Mutating a minibinder against a DUF1508 domain-containing protein

The binder covers a patch of helices, loops and a short stretch of strand on a DUF1508 domain-containing protein from Oceanospirillales. Methionine, valine and isoleucine side chains lie here among polar and charged ones.

The target sequence, which may be one domain of the protein, is: MPFTFEISPAEQGLQHFRLLDGQGNTLILGGEYETKELTESVIQKVRVGSMMSQFIAKCATPDGGMFFVIKDESGTVLAKSELFENEMDFNNTLHKVRESACIAQISYS

The starting binder, a helical protein of 84 residues, is: SNSDEEEEAKEEFQKKADKMSAKEVLEELKKIYKRFGSSVIRYAVLQLILKGGDKDTVKELAKVMSKKDQEKALKLADELLKNQ

Structure prediction before any mutation:
């Protein structure tokens, strides 16, 4: 199963997206947007940002958890990963996102 | 396979791409491929399509590529244009 950006309804008539792997696991989660068109435009920025290390920030929590975010040119966080407790899972997921987000198809649910 | 020079070239391109015509974007992306080779194919094809390019525009980009890289670029263009 290919990786997919899934756009779906959020609350209050908003839209959100997530990047899914081939098994349906969420790799990164976007924000909430007023329209599908705005959500799609953010996805295009995420595709570009996934290929540029300056748009990716690696973050840690005080208790040792790790996650990464993808930002736009202004530094606005567009999407964030789940929390990881070990570095290997963090690095593997970041690698998958960097290799696949560019080509992931958009689907609607 | 990303070098510091490759990342800098992408950053420089990002800063000016909005001010460039589609033809200027195409020519700049050819220069980036000539410098860095296969590692920038995905970036170059995506940027070209985001500027309004289609399969024929990607074929023009591909003219400066090796045969193997042309196949990669055209397959990628097919995948990206499916969302159009």
């Amino acid at each position: 199963m290919p990786f997919t950006f899934e756009i779906s309804p959020a609350e209050q008539g908003l839209q959100h997206f997530r990047l899914l792997d081939g098994q349906g696991n969420t790799l990164i989660l976007g924000g909430e947007y007023e329209t599908k068109e705005l959500t799609e435009s953010v996805i295009q920025k995420v595709r570009v940002g996934s290929m540029m290390s300056q748009f990716i920030a690696k973050c840690a929590t005080p208790d040792g958890g790790m996650f990464f975010v993808i930002k736009d040119e202004s530094g606005t966080v567009l999407a964030k990963s789940e929390l990881f407790e070990n570095e290997m899972d963090f690095n593997n997921t970041l690698h998958k996102v960097r290799e696949s987000a560019c080509i992931a198809q958009i689907s609607y649910s | 396979s990303n070098s510091d020079e490759e990342e800098e070239a992408k950053e420089e391109f990002q800063k000016k791409a909005d001010k460039m015509s589609a033809k200027e974007v195409l020519e700049e992306l050819k220069k980036i491929y000539k410098r860095f080779g296969s590692s920038v194919i995905r970036y170059a094809v995506l940027q070209l399509i985001l500027k309004g390019g289609d399969k024929d525009t990607v074929k023009e980009l591909a003219k400066v590529m090796s045969k193997k890289d042309q196949e990669k670029a055209l397959k990628l263009a097919d995948e990206l244009l499916k969302n159009q």

All structures and effects described here are computed, and none has been confirmed by experiment. Each design adds mutations to the best binder so far, called the working design, and is compared with it. Mutated residues always belong to the binder.

1. The first design is R42->E + Q47->V + L76->M. R42 forms a salt bridge with target E99 and rests against C102, binder Q47 grazes target V48, and L76 lies on target I103. Predicted binding worsens. The variant has no reliable placement on the target. A glutamate facing target E99 may be repelled, but that effect cannot be separated from the other two mutations.

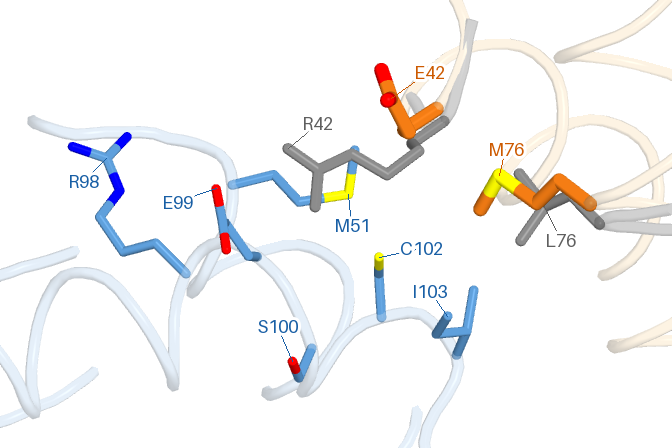
R42->E and L76->M near target E99, C102 and I103, with old side chains in gray, new ones in orange and target residues in blue. Dashes in these pictures mark polar contacts in a single prediction; the description keeps to bonds found in a majority of the models.

2. In R42->W + E79->Q + N83->D, the arginine paired with target E99 changes along with E79, which brushes target Q105, and N83, which contacts target Q105 and hydrogen-bonds to the I106 backbone. Should these mutations be adopted, the target is expected to be held more weakly. The new contacts are uncertain. Tryptophan cannot form the salt bridge, and aspartate lacks asparagine's side-chain hydrogen-bond donor, so either may contribute.

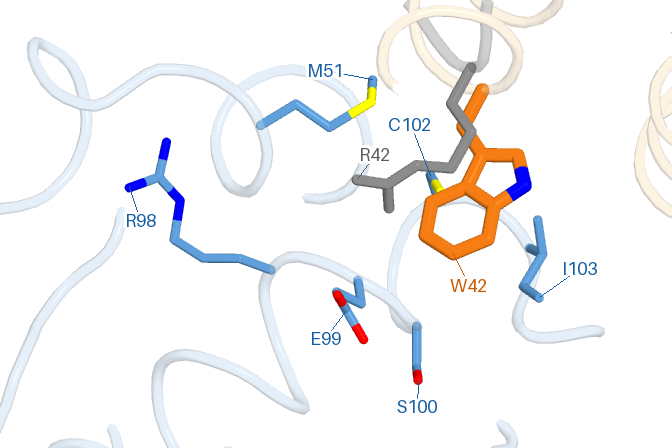
R42->W beside target R98, E99, C102 and I103.

3. E7->Y + L80->V replaces a glutamate that hydrogen-bonds to the backbone and side chain of target S53, and a leucine in light contact with target R47, C102 and I103. Relative to the working design, this variant is predicted to bind worse. No dependable binding geometry emerges. Tyrosine may fit poorly where the carboxylate meets the serine, and valine has less reach than leucine.

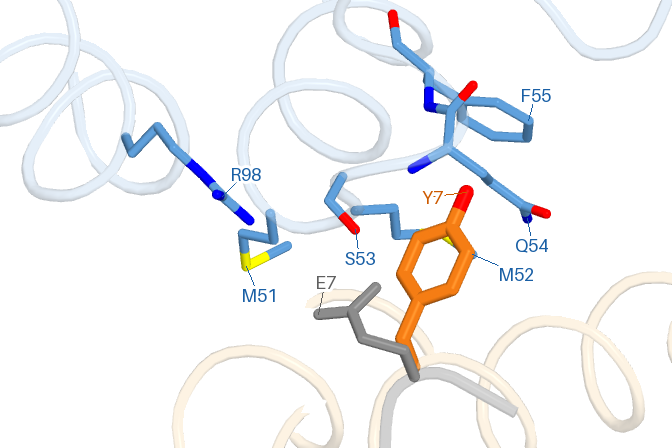
E7->Y, overlaid on the working design's pose, near target M52, S53 and Q54.

4. Next comes K10->E + L46->F + N83->R. K10 hydrogen-bonds to the backbone of target M51 and touches M52, L46 sits against target R47 and V48, and N83 meets target Q105 and I106. The variant is predicted to be affinity-lowering. Its position is too uncertain to assign a cause, though the charge reversal, crowding by the ring and the long arginine are all candidates.

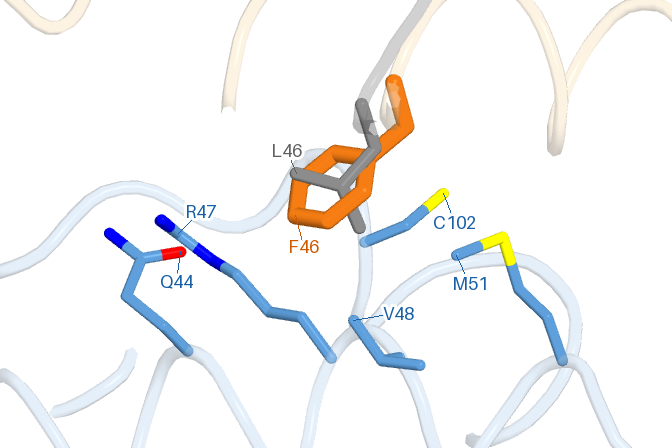
L46->F among target Q44, R47, V48 and M51.

5. E11->R + L50->F + E79->I alters residues that each face a target glutamine: E11 rests on Q54, L50 rests on Q44, and E79 just reaches Q105. Modelled binding worsens with these mutations. There is no trustworthy complex to inspect, so contacts do not explain the loss or show which mutation is responsible.

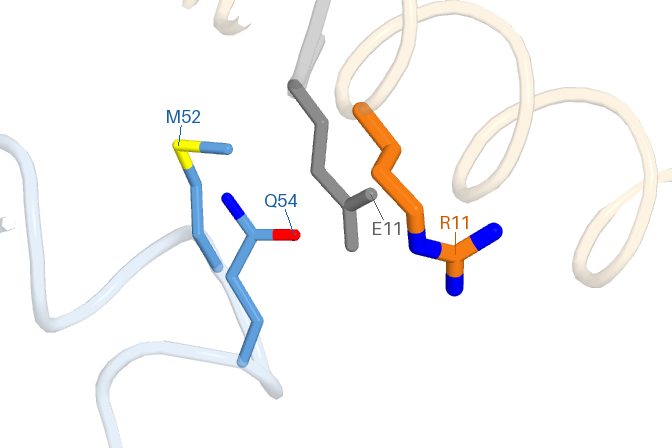
E11->R beside target M52 and Q54.

6. E11->N + R42->L + N83->D changes the binder's partners for target Q54, E99 and I106, respectively. With this set, the computed hold on the target is weaker, and the starting binder remains the working design. The bound arrangement is unresolved. Design 2 also combines removal of R42 with N83->D, which suggests a shared cause without singling out either.

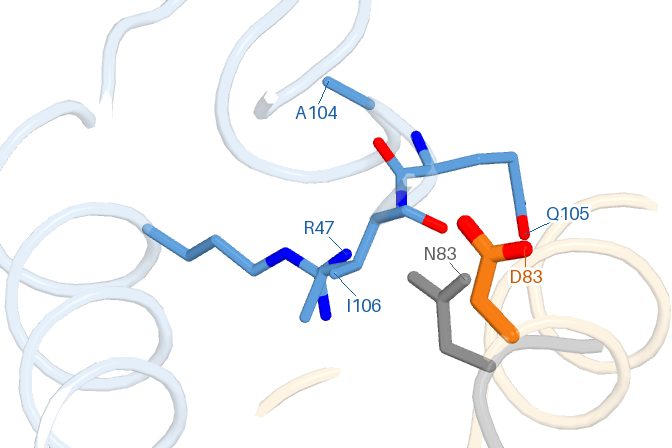
N83->D, overlaid on the working design's pose, near target R47, Q105 and I106.

7. In D54->S + L76->T + E79->I, binder D54 lies in a loop with no lasting target contact, L76 leans on target I103, and E79 skims target Q105. This variant is predicted to bind far better and becomes the working design. I79 now lies against target I103 and Q105, T76 only grazes I103, and S54 still makes no stable contact. Elsewhere, binder L80 settles onto target R47, and R42 loses its salt bridge to target E99. Isoleucine plausibly takes over the nonpolar contact with I103, although all three mutations share the result. E79->I also appears in design 5, so a losing combination does not condemn each of its members.

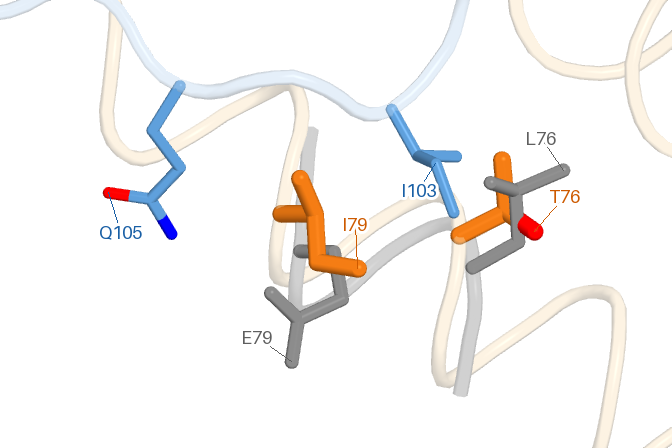
E79->I and L76->T beside target I103 and Q105.

8. E11->Q + L46->K + L80->F acts on E11, next to target Q54, and on two leucines: L46 covers target R47, V48 and C102, while L80 also meets R47. The prediction marks this variant as strongly affinity-lowering. It cannot be placed with confidence. A likely liability is lysine's positive charge in a partly nonpolar site beside target R47, and phenylalanine may crowd the same area.

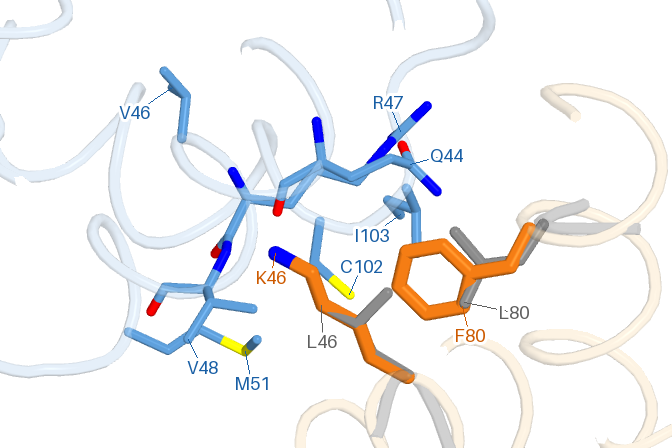
L46->K and L80->F, overlaid on the working design's pose, near target R47, V48 and C102.

9. Y43->H + L80->M exchanges the tyrosine lying across target M51 and M52 and the leucine against target R47. Predicted binding worsens sharply. No reliable contacts can be read. Methionines pair well with aromatic rings, and the smaller, more polar histidine may cover them less well, although the flexible methionine at binder position 80 could also carry a cost.

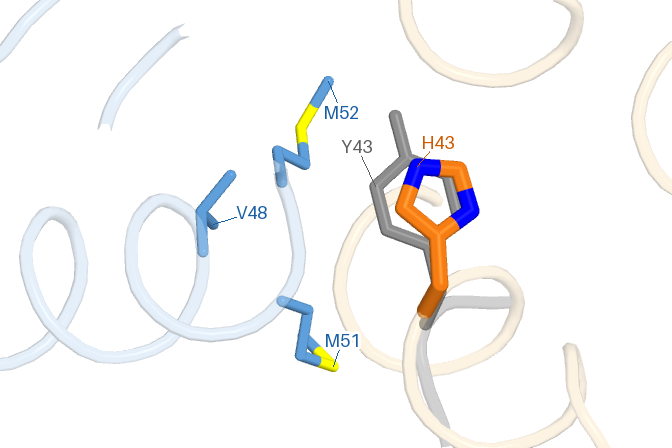
Y43->H beside target V48, M51 and M52.

10. K10->F + E11->K changes neighbors on the first helix. K10 bonds to the target M51 backbone and touches M52, and E11 contacts target Q54. Should the pair be adopted, the target is expected to be held about equally tightly, so the working design stays. F10 keeps the M52 contact without the hydrogen bond, and K11 still meets Q54. The binder's S1 backbone gains a hydrogen bond to target E99 and E7 reaches target M52, while Y43 loses target M52 and L46 loses target C102. These gains and losses may cancel.

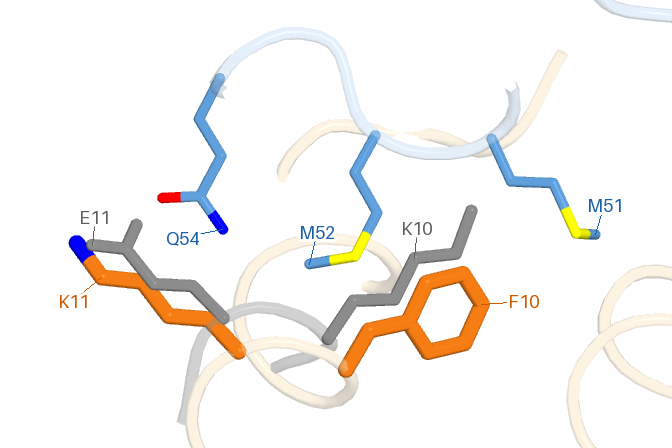
K10->F and E11->K near target M51, M52 and Q54.

11. I79->E alone restores the original glutamate where isoleucine contacts target I103 and Q105. Relative to the working design, it is predicted to bind worse, and I79 is retained. The glutamate still touches I103 and hydrogen-bonds to Q105 through both backbone and side chain. Those bonds apparently do not make up for placing a charge against a nonpolar residue. This single mutation supports a role for I79 in the gain of design 7.

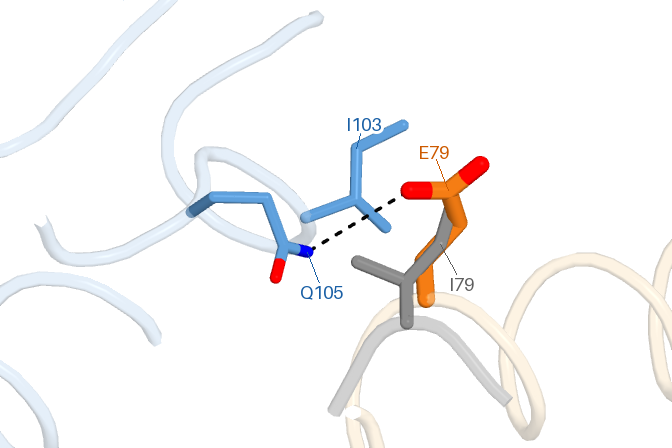
I79->E beside target I103 and Q105.

12. In Q14->K + R42->K + L80->Y, Q14 lies against target M52 and F55, R42 bonds to the target E99 backbone and touches I103, and L80 rests on target R47. The variant is computed to be strongly affinity-lowering. Its binding mode is unclear. A charge beside the nonpolar M52 and F55, or a bulky tyrosine against R47, could account for the drop.

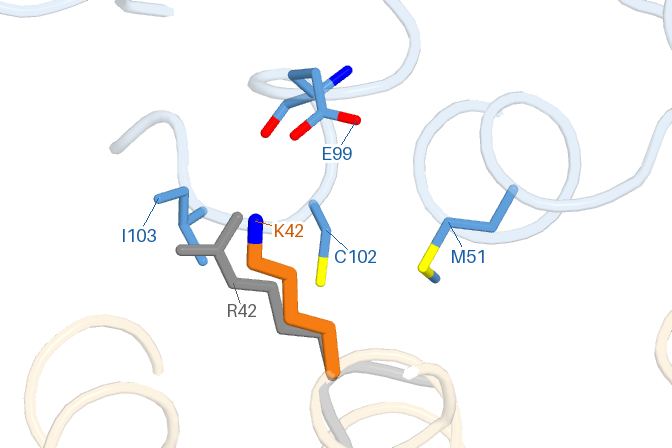
R42->K, overlaid on the working design's pose, near target E99, C102 and I103.

13. Q14->F + N83->Q replaces the glutamine on target M52 and F55 and an asparagine now only lightly touching target R47, Q105 and I106. Predicted binding improves, and both mutations join the working design. F14 spreads across target V48, M52, F55 and E73. Q83 hydrogen-bonds to target R47 and the A104 backbone and lies along Q105. The ring probably covers the hydrophobic patch better, and the longer amide may reach its partners more easily, but neither is tested alone. The gain comes even though binder K10 now sits near the like-charged target R98.

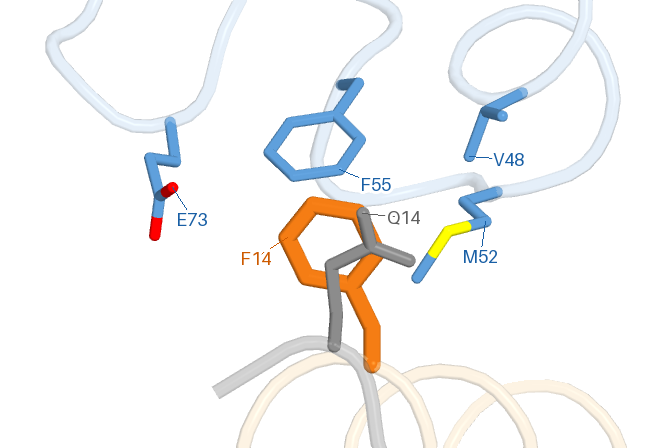
Q14->F among target V48, M52, F55 and E73.

14. E11->L changes only the glutamate resting on target Q54. With leucine there, the target is expected to be held more tightly, and the mutation is carried forward. L11 contacts target M52 and F55 as well as Q54, and the binder's E7 backbone gains a hydrogen bond to Q54. Leucine likely extends the nonpolar surface of F14, one helical turn away, over the same patch.

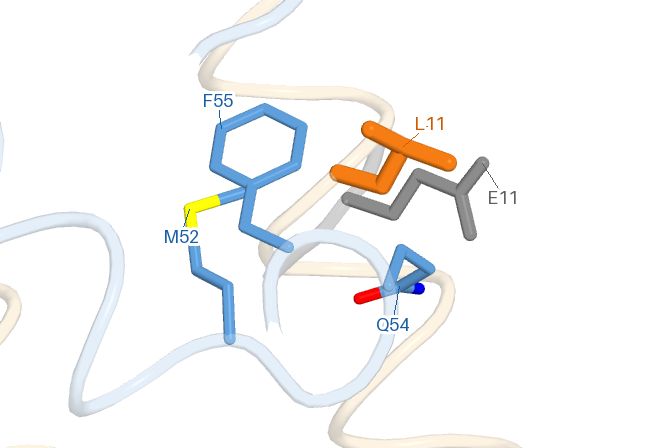
E11->L beside target M52, Q54 and F55.

15. V25->A + R42->K replaces a valine with no persistent target contact and the arginine that meets the target E99 backbone and I103. The pair is predicted to bind about the same as the working design and is not kept. A25 makes no stable contact either. K42 preserves the arginine's interactions and adds a salt bridge to E99. Lysine therefore seems tolerated, hinting that the loss in design 12 arises from its other mutations, although the background differs.

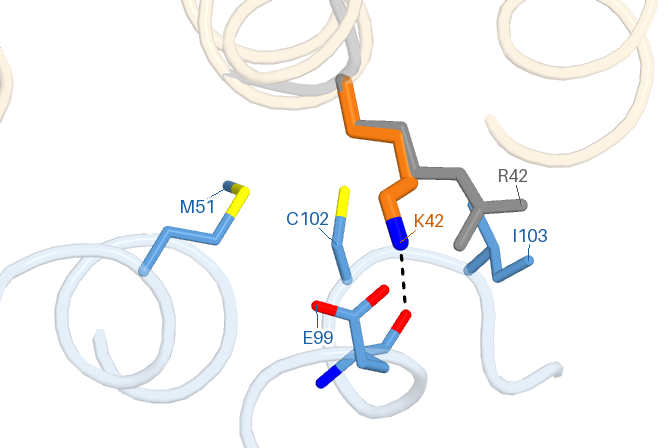
R42->K near target M51, E99, C102 and I103.

16. V58->I + K68->E + Q70->R changes residues on the fourth and fifth helices, none in sustained contact with the target. The variant is predicted to be roughly affinity-preserving, and the working design is unchanged. The new side chains also stay out of the interface, which probably explains why even the altered charges matter little.

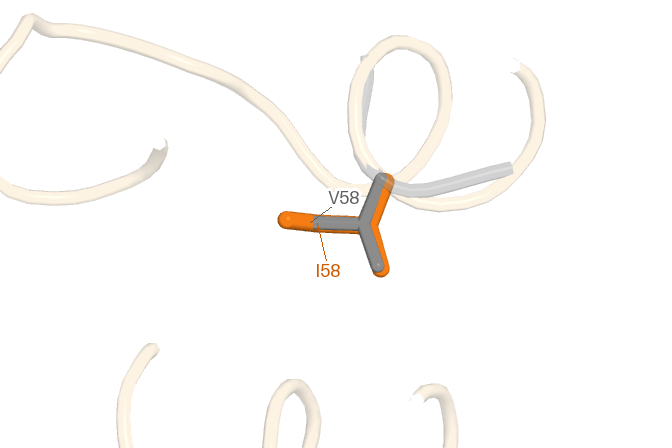
V58->I, with no target residue near enough to be drawn.

The best binder overall is design 14, predicted to bind far better than the start and with a confidently modelled interface. It carries E11->L + Q14->F + D54->S + L76->T + E79->I + N83->Q.

Its sequence is: SNSDEEEEAKLEFFKKADKMSAKEVLEELKKIYKRFGSSVIRYAVLQLILKGGSKDTVKELAKVMSKKDQEKALKTADILLKQQ

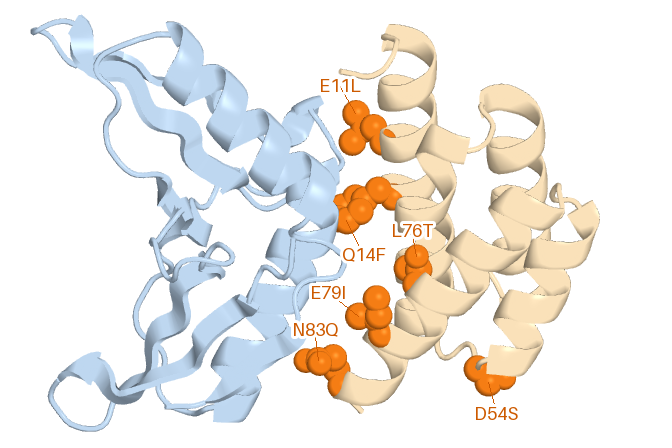
The whole final complex, with the target in pale blue, the binder in pale orange and side chains that differ from the start as orange spheres.

The predictions favor nonpolar cover for two parts of this target. Around target V48, M51, M52 and F55, the binder offers leucine at 11, phenylalanine at 14, tyrosine at 43 and leucine at 46. Around target I103, C102 and R47, it offers isoleucine at 79 and leucine at 80. The clearest evidence is at positions 11 and 79, where single mutations show an aliphatic side chain outperforming glutamate in predicted binding.

The favored design surrounds these contacts with hydrogen bonds: E7 to target S53, K10 to the target M51 backbone, R42 to the target E99 backbone and Q83, in the final model, to the target I106 backbone. E7 also forms a salt bridge with target R98, and L50 rests on target Q44. Position 42 appears to accept arginine or lysine, with no need for a salt bridge, and position 10 shows some tolerance too.

The predictions argue against glutamate at 11 or 79, even when it adds hydrogen bonds. More tentatively, because these mutations come only in combinations, they disfavor lysine at 14 or 46, histidine at 43, aspartate at 83, loss of the positive charge at 42 and replacement of the leucine at 80.